Client: The target is a transcription regulator: MSTDGTSDLLDLLGEARNREILAATSRETLSAKELSEECDVALSTIYRRVDEMVEHDLLVERTRIESDGSHHSVFDANVDRVGVDVGDGTIEVSLHVREDAAERFSRIWSHIRGT

The starting minibinder is: MRTYTYETPEGNIYTVEAYVDKEENTLNMRLIKNGKPVSKTFQYDIDGEITFEELESYFLKQPESERDKLRLLNFLLSILEFVAKELKAERAAQ

Consultant: Every structure and binding effect discussed here is a computational prediction, not a measurement.

Client: Suppose someone changes Phe52 to Asp and Leu55 to Val in the binder's first helix. Both touch target Phe105, and Phe52 also meets target Ala101 and Ala102. Is that an upgrade?

Consultant: No, a large predicted downgrade, with no reliable bound arrangement. Adding charge and removing bulk probably spoils a hydrophobic fit, though the two effects can't be separated here.

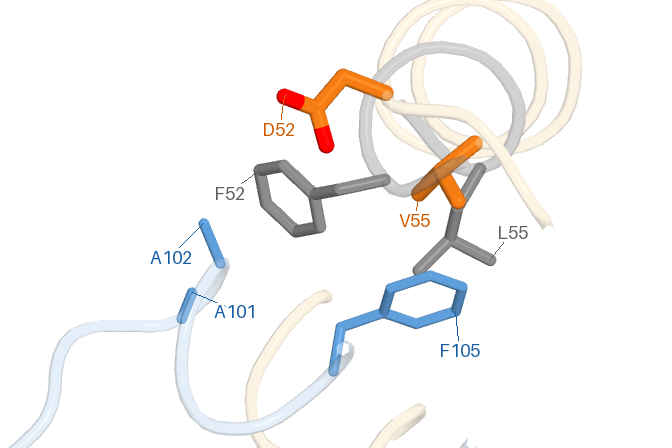
Phe52 to Asp and Leu55 to Val are overlaid on the earlier pose, with old side chains gray, new ones orange, and target Ala101, Ala102 and Phe105 blue. The close-ups each come from a single predicted structure, whose polar contacts are dashed; the discussion ignores those that don't recur across predictions.

Client: Binder Ile46, in a loop, rests against target Ile112. Does Ile46 to Gly leave affinity intact?

Consultant: No, predicted affinity drops, and the binder's placement becomes uncertain. Glycine has no side chain to cover that isoleucine and may also loosen the loop.

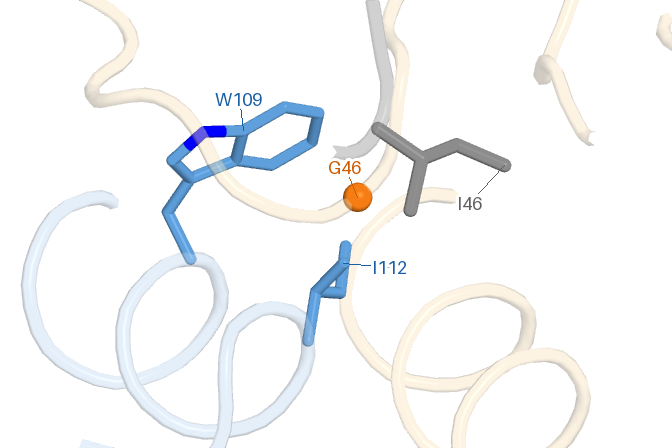
Ile46 to Gly is overlaid on the earlier pose beside target Trp109 and Ile112.

Client: In the binder's second helix, Leu73 touches target Ala101, while Glu81 touches target Ile108 and forms salt bridges with Arg104 and Arg107. Is Leu73 to Val with Glu81 to Arg a gain, a loss or neutral?

Consultant: A large predicted loss, with no dependable docking. Repulsion between the new arginine and the target's arginines is plausible, but the smaller valine may contribute.

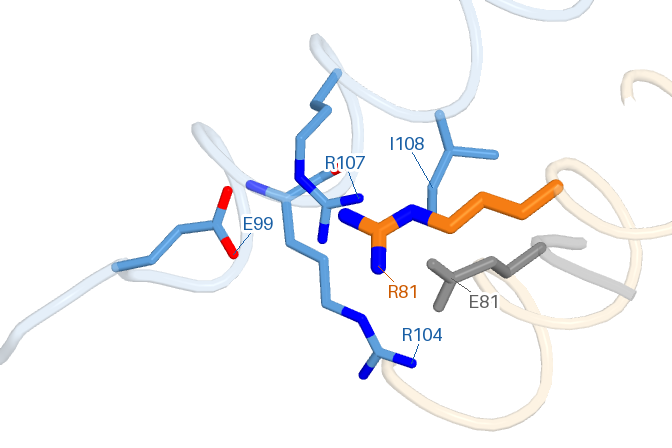
Glu81 to Arg is overlaid on the earlier pose near target Glu99, Arg104, Arg107 and Ile108.

Client: Leu77, on the same helix, nestles among target Ala101, Arg104, Phe105 and Ile108. Does Leu77 to Phe disrupt association?

Consultant: Yes, predicted association suffers, and no clear binding position emerges. The rigid ring may be too bulky for that space.

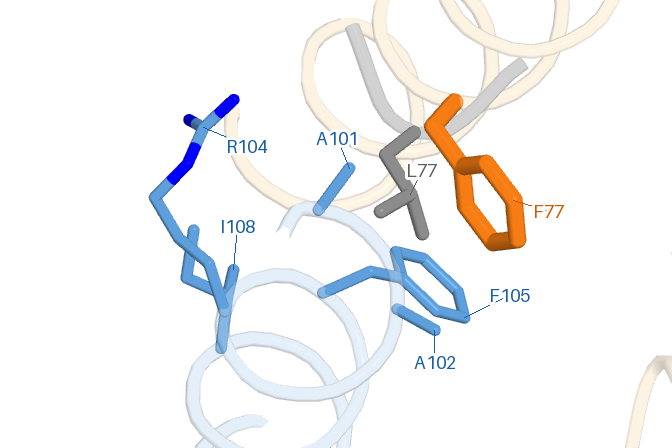
Leu77 to Phe is shown with target Ala101, Ala102, Arg104, Phe105 and Ile108.

Client: Neighboring binder Ser78 touches target Thr63 and hydrogen-bonds to its backbone and to target Arg104. Is the Ser78 to Asp mutant worse than the best design so far, still the starting one?

Consultant: No, it is predicted to be far better, and is carried forward. Asp78 keeps the Thr63 contacts and forms salt bridges with target Arg62 and Arg104, so its negative charge likely suits this basic patch. Binder Glu81 also gains a bridge to Arg62, while binder Leu80 reaches target Ile112 and binder Arg91 bonds to the backbone of target His111.

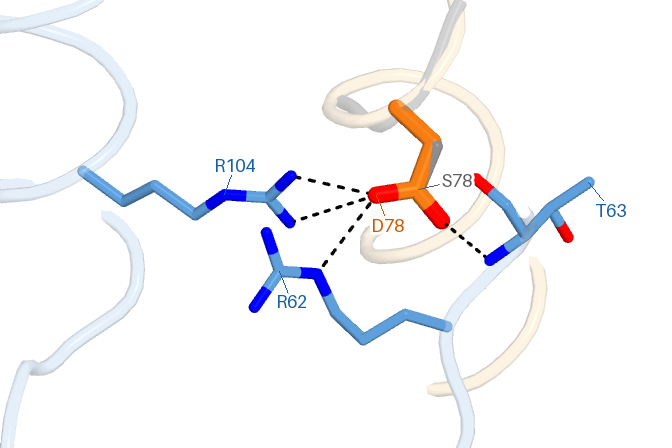
Ser78 to Asp is shown with target Arg62, Thr63 and Arg104.

Client: Binder Ile50, in a loop, lies against target Phe105 and Trp109. Would Ile50 to Val be an upgrade?

Consultant: No, more of a wash in the predictions, so Ile50 stays. Valine reaches both rings, suggesting that the extra carbon is dispensable.

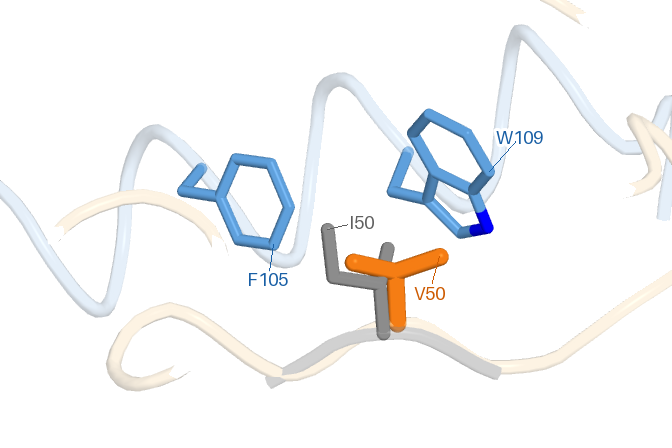
Ile50 to Val is shown with target Phe105 and Trp109.

Client: Leu27, in the binder's third strand, also contacts target Trp109. Does Leu27 to Trp leave affinity intact?

Consultant: No, computed affinity drops sharply. The new ring only grazes Trp109. Binder Leu80 gains contacts, but binder Ala84 and Arg91 lose target His111, and binder Leu87 loses target Ile112. The added bulk probably shifts the second helix.

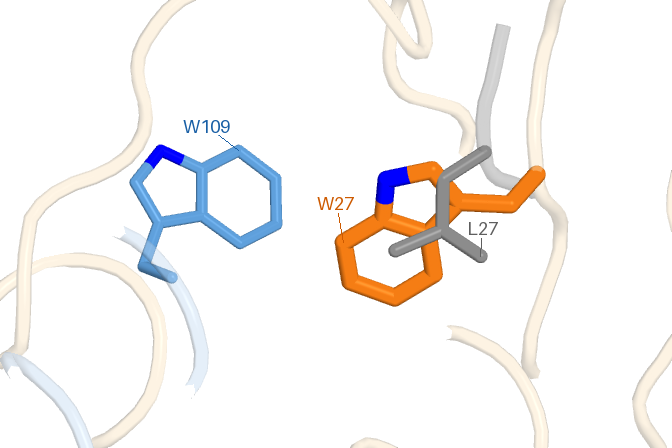
Leu27 to Trp is shown with target Trp109.

Client: Binder Asp78 and Glu81 both pair with target Arg62 and Arg104, and Glu81 also with target Arg107. How would you label Asp78 to Glu with Glu81 to Asp?

Consultant: A large predicted loss. Glu78 merely brushes Arg104, Asp81 keeps only target Ile108, and their salt bridges vanish. Charge is unchanged, so side-chain length seems to matter at one or both positions.

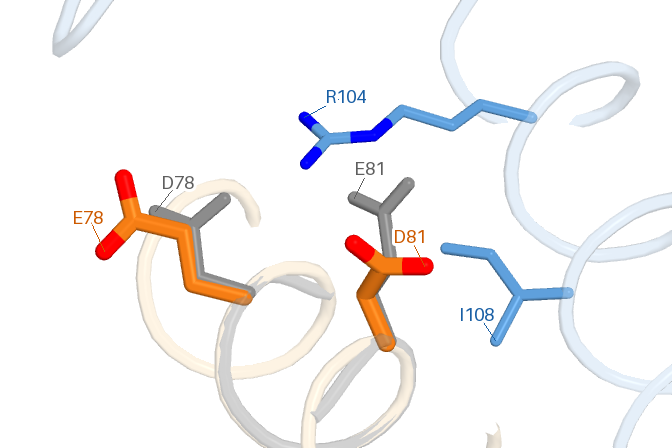
Asp78 to Glu and Glu81 to Asp appear near target Arg104 and Ile108, with the old binder overlaid on the new pose.

Client: Glu86, in the binder's second helix, has no lasting target contact. Does Glu86 to Gln disrupt association?

Consultant: No, modelled association is essentially unaffected, and Glu86 stays. Glutamine doesn't engage the target either, which probably explains the tolerance.

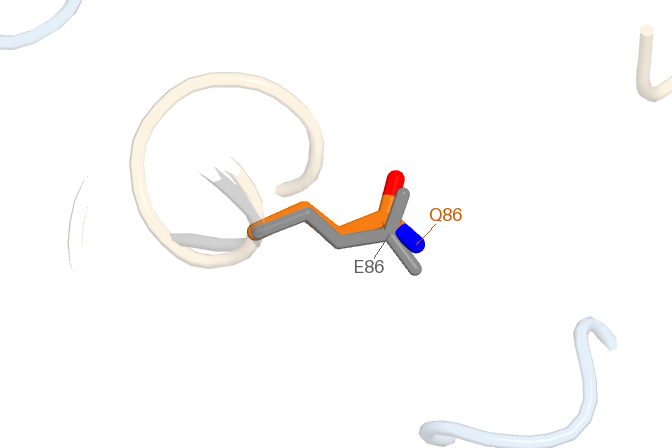
Glu86 to Gln is shown with no target residue close enough to draw.

Client: Binder Phe75, on that helix, leans on target Thr63. Is the Phe75 to Trp mutant worse than the best design so far?

Consultant: Yes, it is predicted to be worse. Tryptophan makes no consistent contact, perhaps because its larger ring can't settle in the same place.

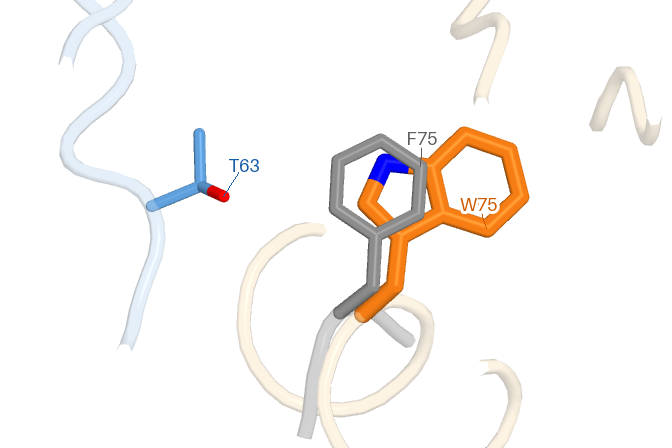
Phe75 to Trp is shown with target Thr63.

Client: Suppose someone changes Ser39 to Thr, in a binder loop position without a stable target contact. Is that an upgrade?

Consultant: No, predicted binding is about the same, and the replacement isn't kept. Threonine also finds no partner, so its methyl group apparently adds little.

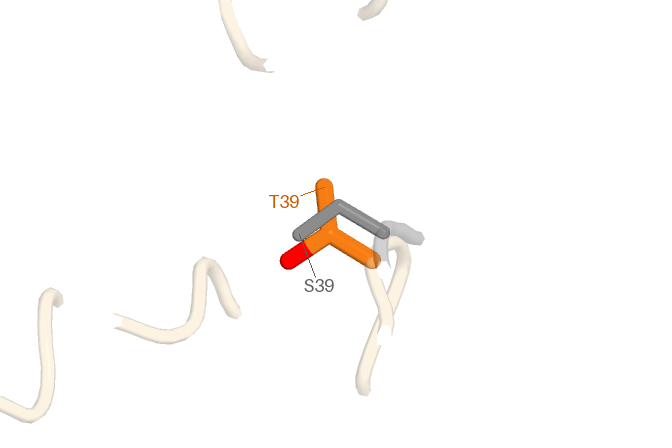
Ser39 to Thr is shown with no target residue within drawing range.

Client: Binder Ile50 touches target Phe105 and Trp109, and binder Asp78 bridges target Arg62 and Arg104. Does Ile50 to Phe with Asp78 to Ser leave affinity intact?

Consultant: No, expected affinity drops. Phe50 still meets both rings, but Ser78 holds only target Thr63, and binder Glu81 loses Arg62. The earlier serine and aspartate comparison points to the missing salt bridges, while the phenylalanine's own effect is unresolved.

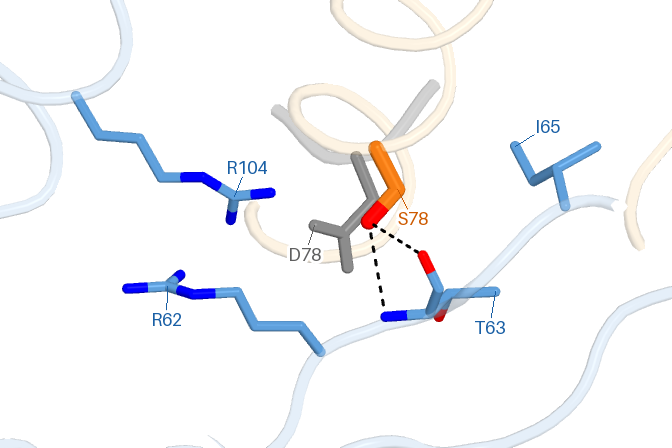
Asp78 to Ser is shown with target Arg62, Thr63, Ile65 and Arg104.

Client: Tyr6, in the binder's first strand, grazes target Glu61, and Asp45, in its fourth, grazes target Trp109. Is Tyr6 to Ile with Asp45 to Pro a gain, a loss or neutral?

Consultant: A large predicted gain, and both join Asp78 in the best design so far. Their own contacts don't explain it: Ile6 only brushes target Thr63, and Pro45 hardly meets Trp109. The benefit may be indirect, since binder Arg71 now forms a salt bridge with Glu61 and binder Tyr4 reaches target His71. Neither replacement can be credited alone.

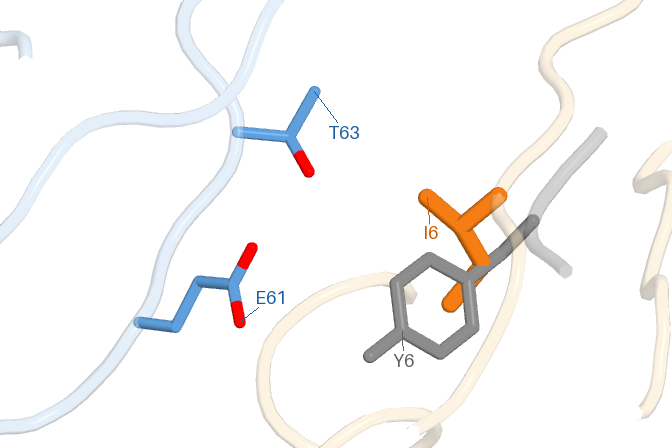
Tyr6 to Ile is shown with target Glu61 and Thr63.

Client: Binder Asp78 holds target Arg62, Arg104 and the Thr63 backbone. Does Asp78 to Glu alone disrupt association?

Consultant: Yes, severely, in the predictions. Glu78 still touches Arg62 and Thr63 and pairs with Arg104, but the backbone hydrogen bond goes, and neither it nor binder Glu81 bridges to Arg62. One extra carbon apparently misplaces the charge.

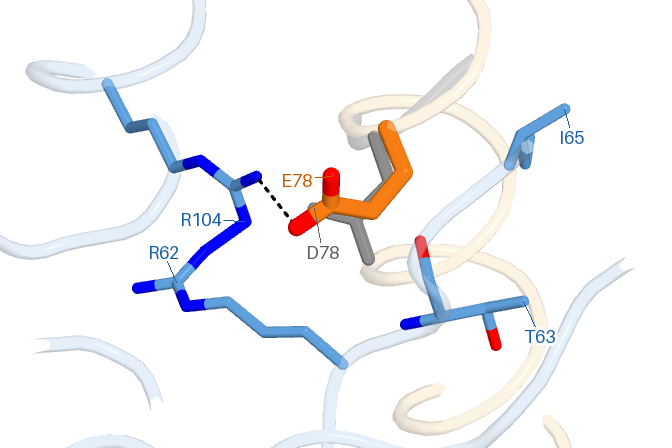
Asp78 to Glu is shown with target Arg62, Thr63, Ile65 and Arg104.

Client: Phe82, in the binder's second helix, lies across target Ile65, Glu66 and Ser67. Is the Phe82 to Lys mutant worse than the best design so far?

Consultant: Yes, its predicted binding is far worse. Lysine keeps only Ile65, which binder Ile79 no longer touches. A broad ring probably covers this stretch better than a thin, charged chain.

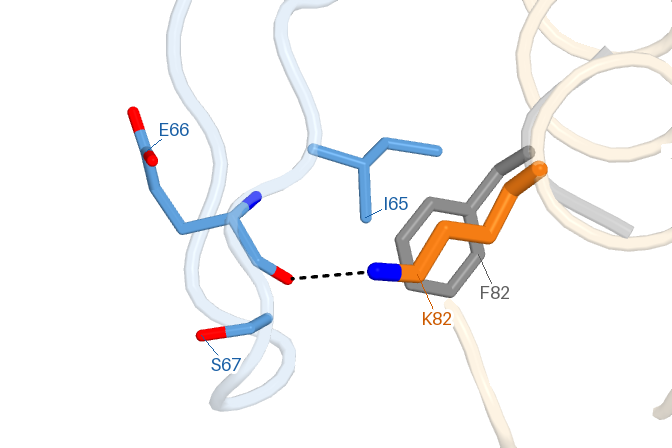
Phe82 to Lys is shown with target Ile65, Glu66 and Ser67.

Client: Binder Arg71, on the same helix, lies against target Glu61, forms a salt bridge with it and hydrogen-bonds to target Thr63. Would Arg71 to Lys be an upgrade?

Consultant: No, a predicted downgrade. Lysine retains just the salt bridge, and binder Tyr4 loses target His71. Arginine's wider tip likely lets it serve two partners at once.

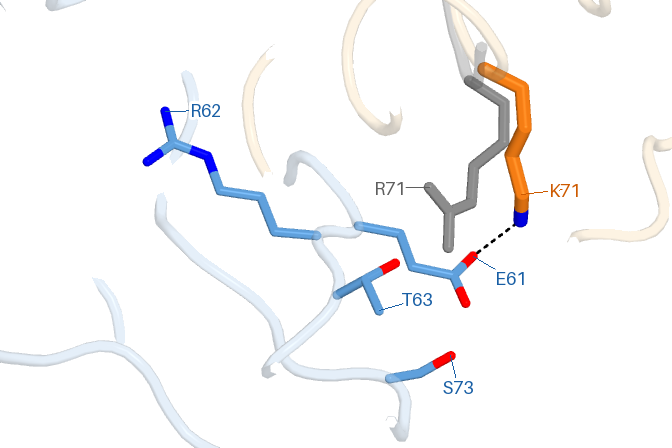
Arg71 to Lys is shown with target Glu61, Arg62, Thr63 and Ser73.

Client: Starting from those same arginine contacts, does Arg71 to Val leave affinity intact?

Consultant: No, modelled affinity falls steeply. Valine has no persistent target contact, and binder Tyr4 and Ala84 lose target His71 and Ile112, respectively. Lysine's milder decline suggests that reach and positive charge preserve part of the benefit.

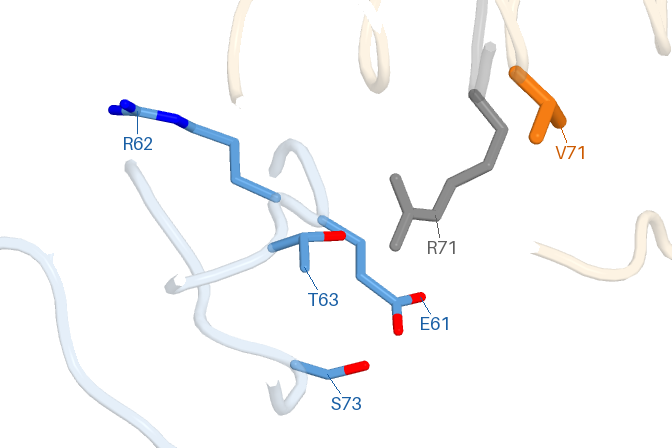
Arg71 to Val is shown with target Glu61, Arg62, Thr63 and Ser73.

Client: Binder Phe52 sits against target Ala101, Ala102 and Phe105. Does Phe52 to Asn disrupt association?

Consultant: Yes, predicted association is much weaker. Asparagine holds none of those contacts, and others loosen, including binder Tyr44 against target Trp109. Like the earlier mutant containing Asp52, this suggests that a small polar group can't stand in for the hydrophobic ring.

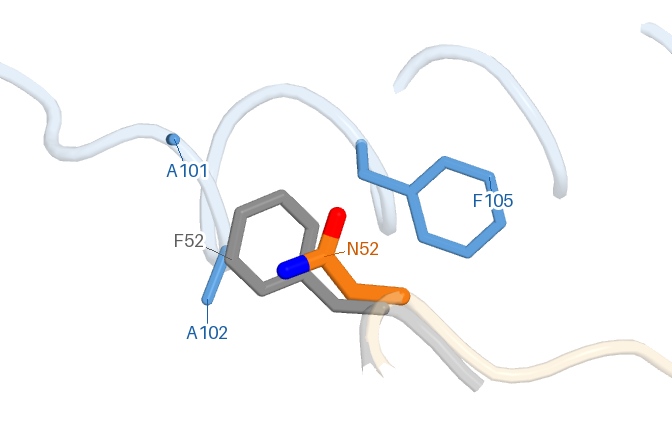
Phe52 to Asn is shown with target Ala101, Ala102 and Phe105.

Client: Which design is best overall?

Consultant: The one carrying Tyr6 to Ile, Asp45 to Pro and Ser78 to Asp. It is predicted to bind far better than the start, with a confidently modelled interface.

Its sequence is: MRTYTIETPEGNIYTVEAYVDKEENTLNMRLIKNGKPVSKTFQYPIDGEITFEELESYFLKQPESERDKLRLLNFLLDILEFVAKELKAERAAQ

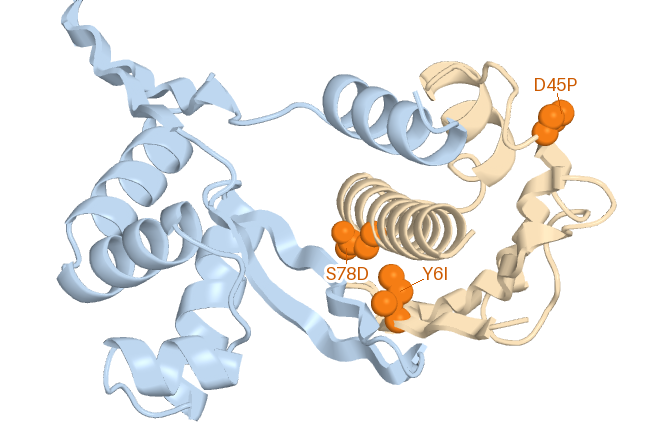
The whole final complex shows the target in pale blue and the binder in pale orange, with side chains that differ from the start as orange spheres.

Client: What does this target want from a binder?

Consultant: The predictions favor hydrophobic cover for the target helix bearing Phe105, Ile108, Trp109 and Ile112. On the binder, that means a ring at 52, leucines at 27 and 77, isoleucine at 46, and isoleucine or valine at 50. Along the target's stretch from Thr63 to Ser67, they favor binder Phe75 and Phe82.

They also favor precisely placed charges: the binder's short Asp78 and longer Glu81 against the target's arginines, and binder Arg71 against target Glu61 and Thr63. Binder Ile6 and Pro45 are favored as a pair, despite little direct contact.

They argue against bigger rings at binder positions 27, 75 and 77, glycine at 46, polar replacements at 52 and 82, and probably positive charge at 81. Even replacements that preserve charge at 71 and 78 weaken predicted binding, so match length and shape as well as charge.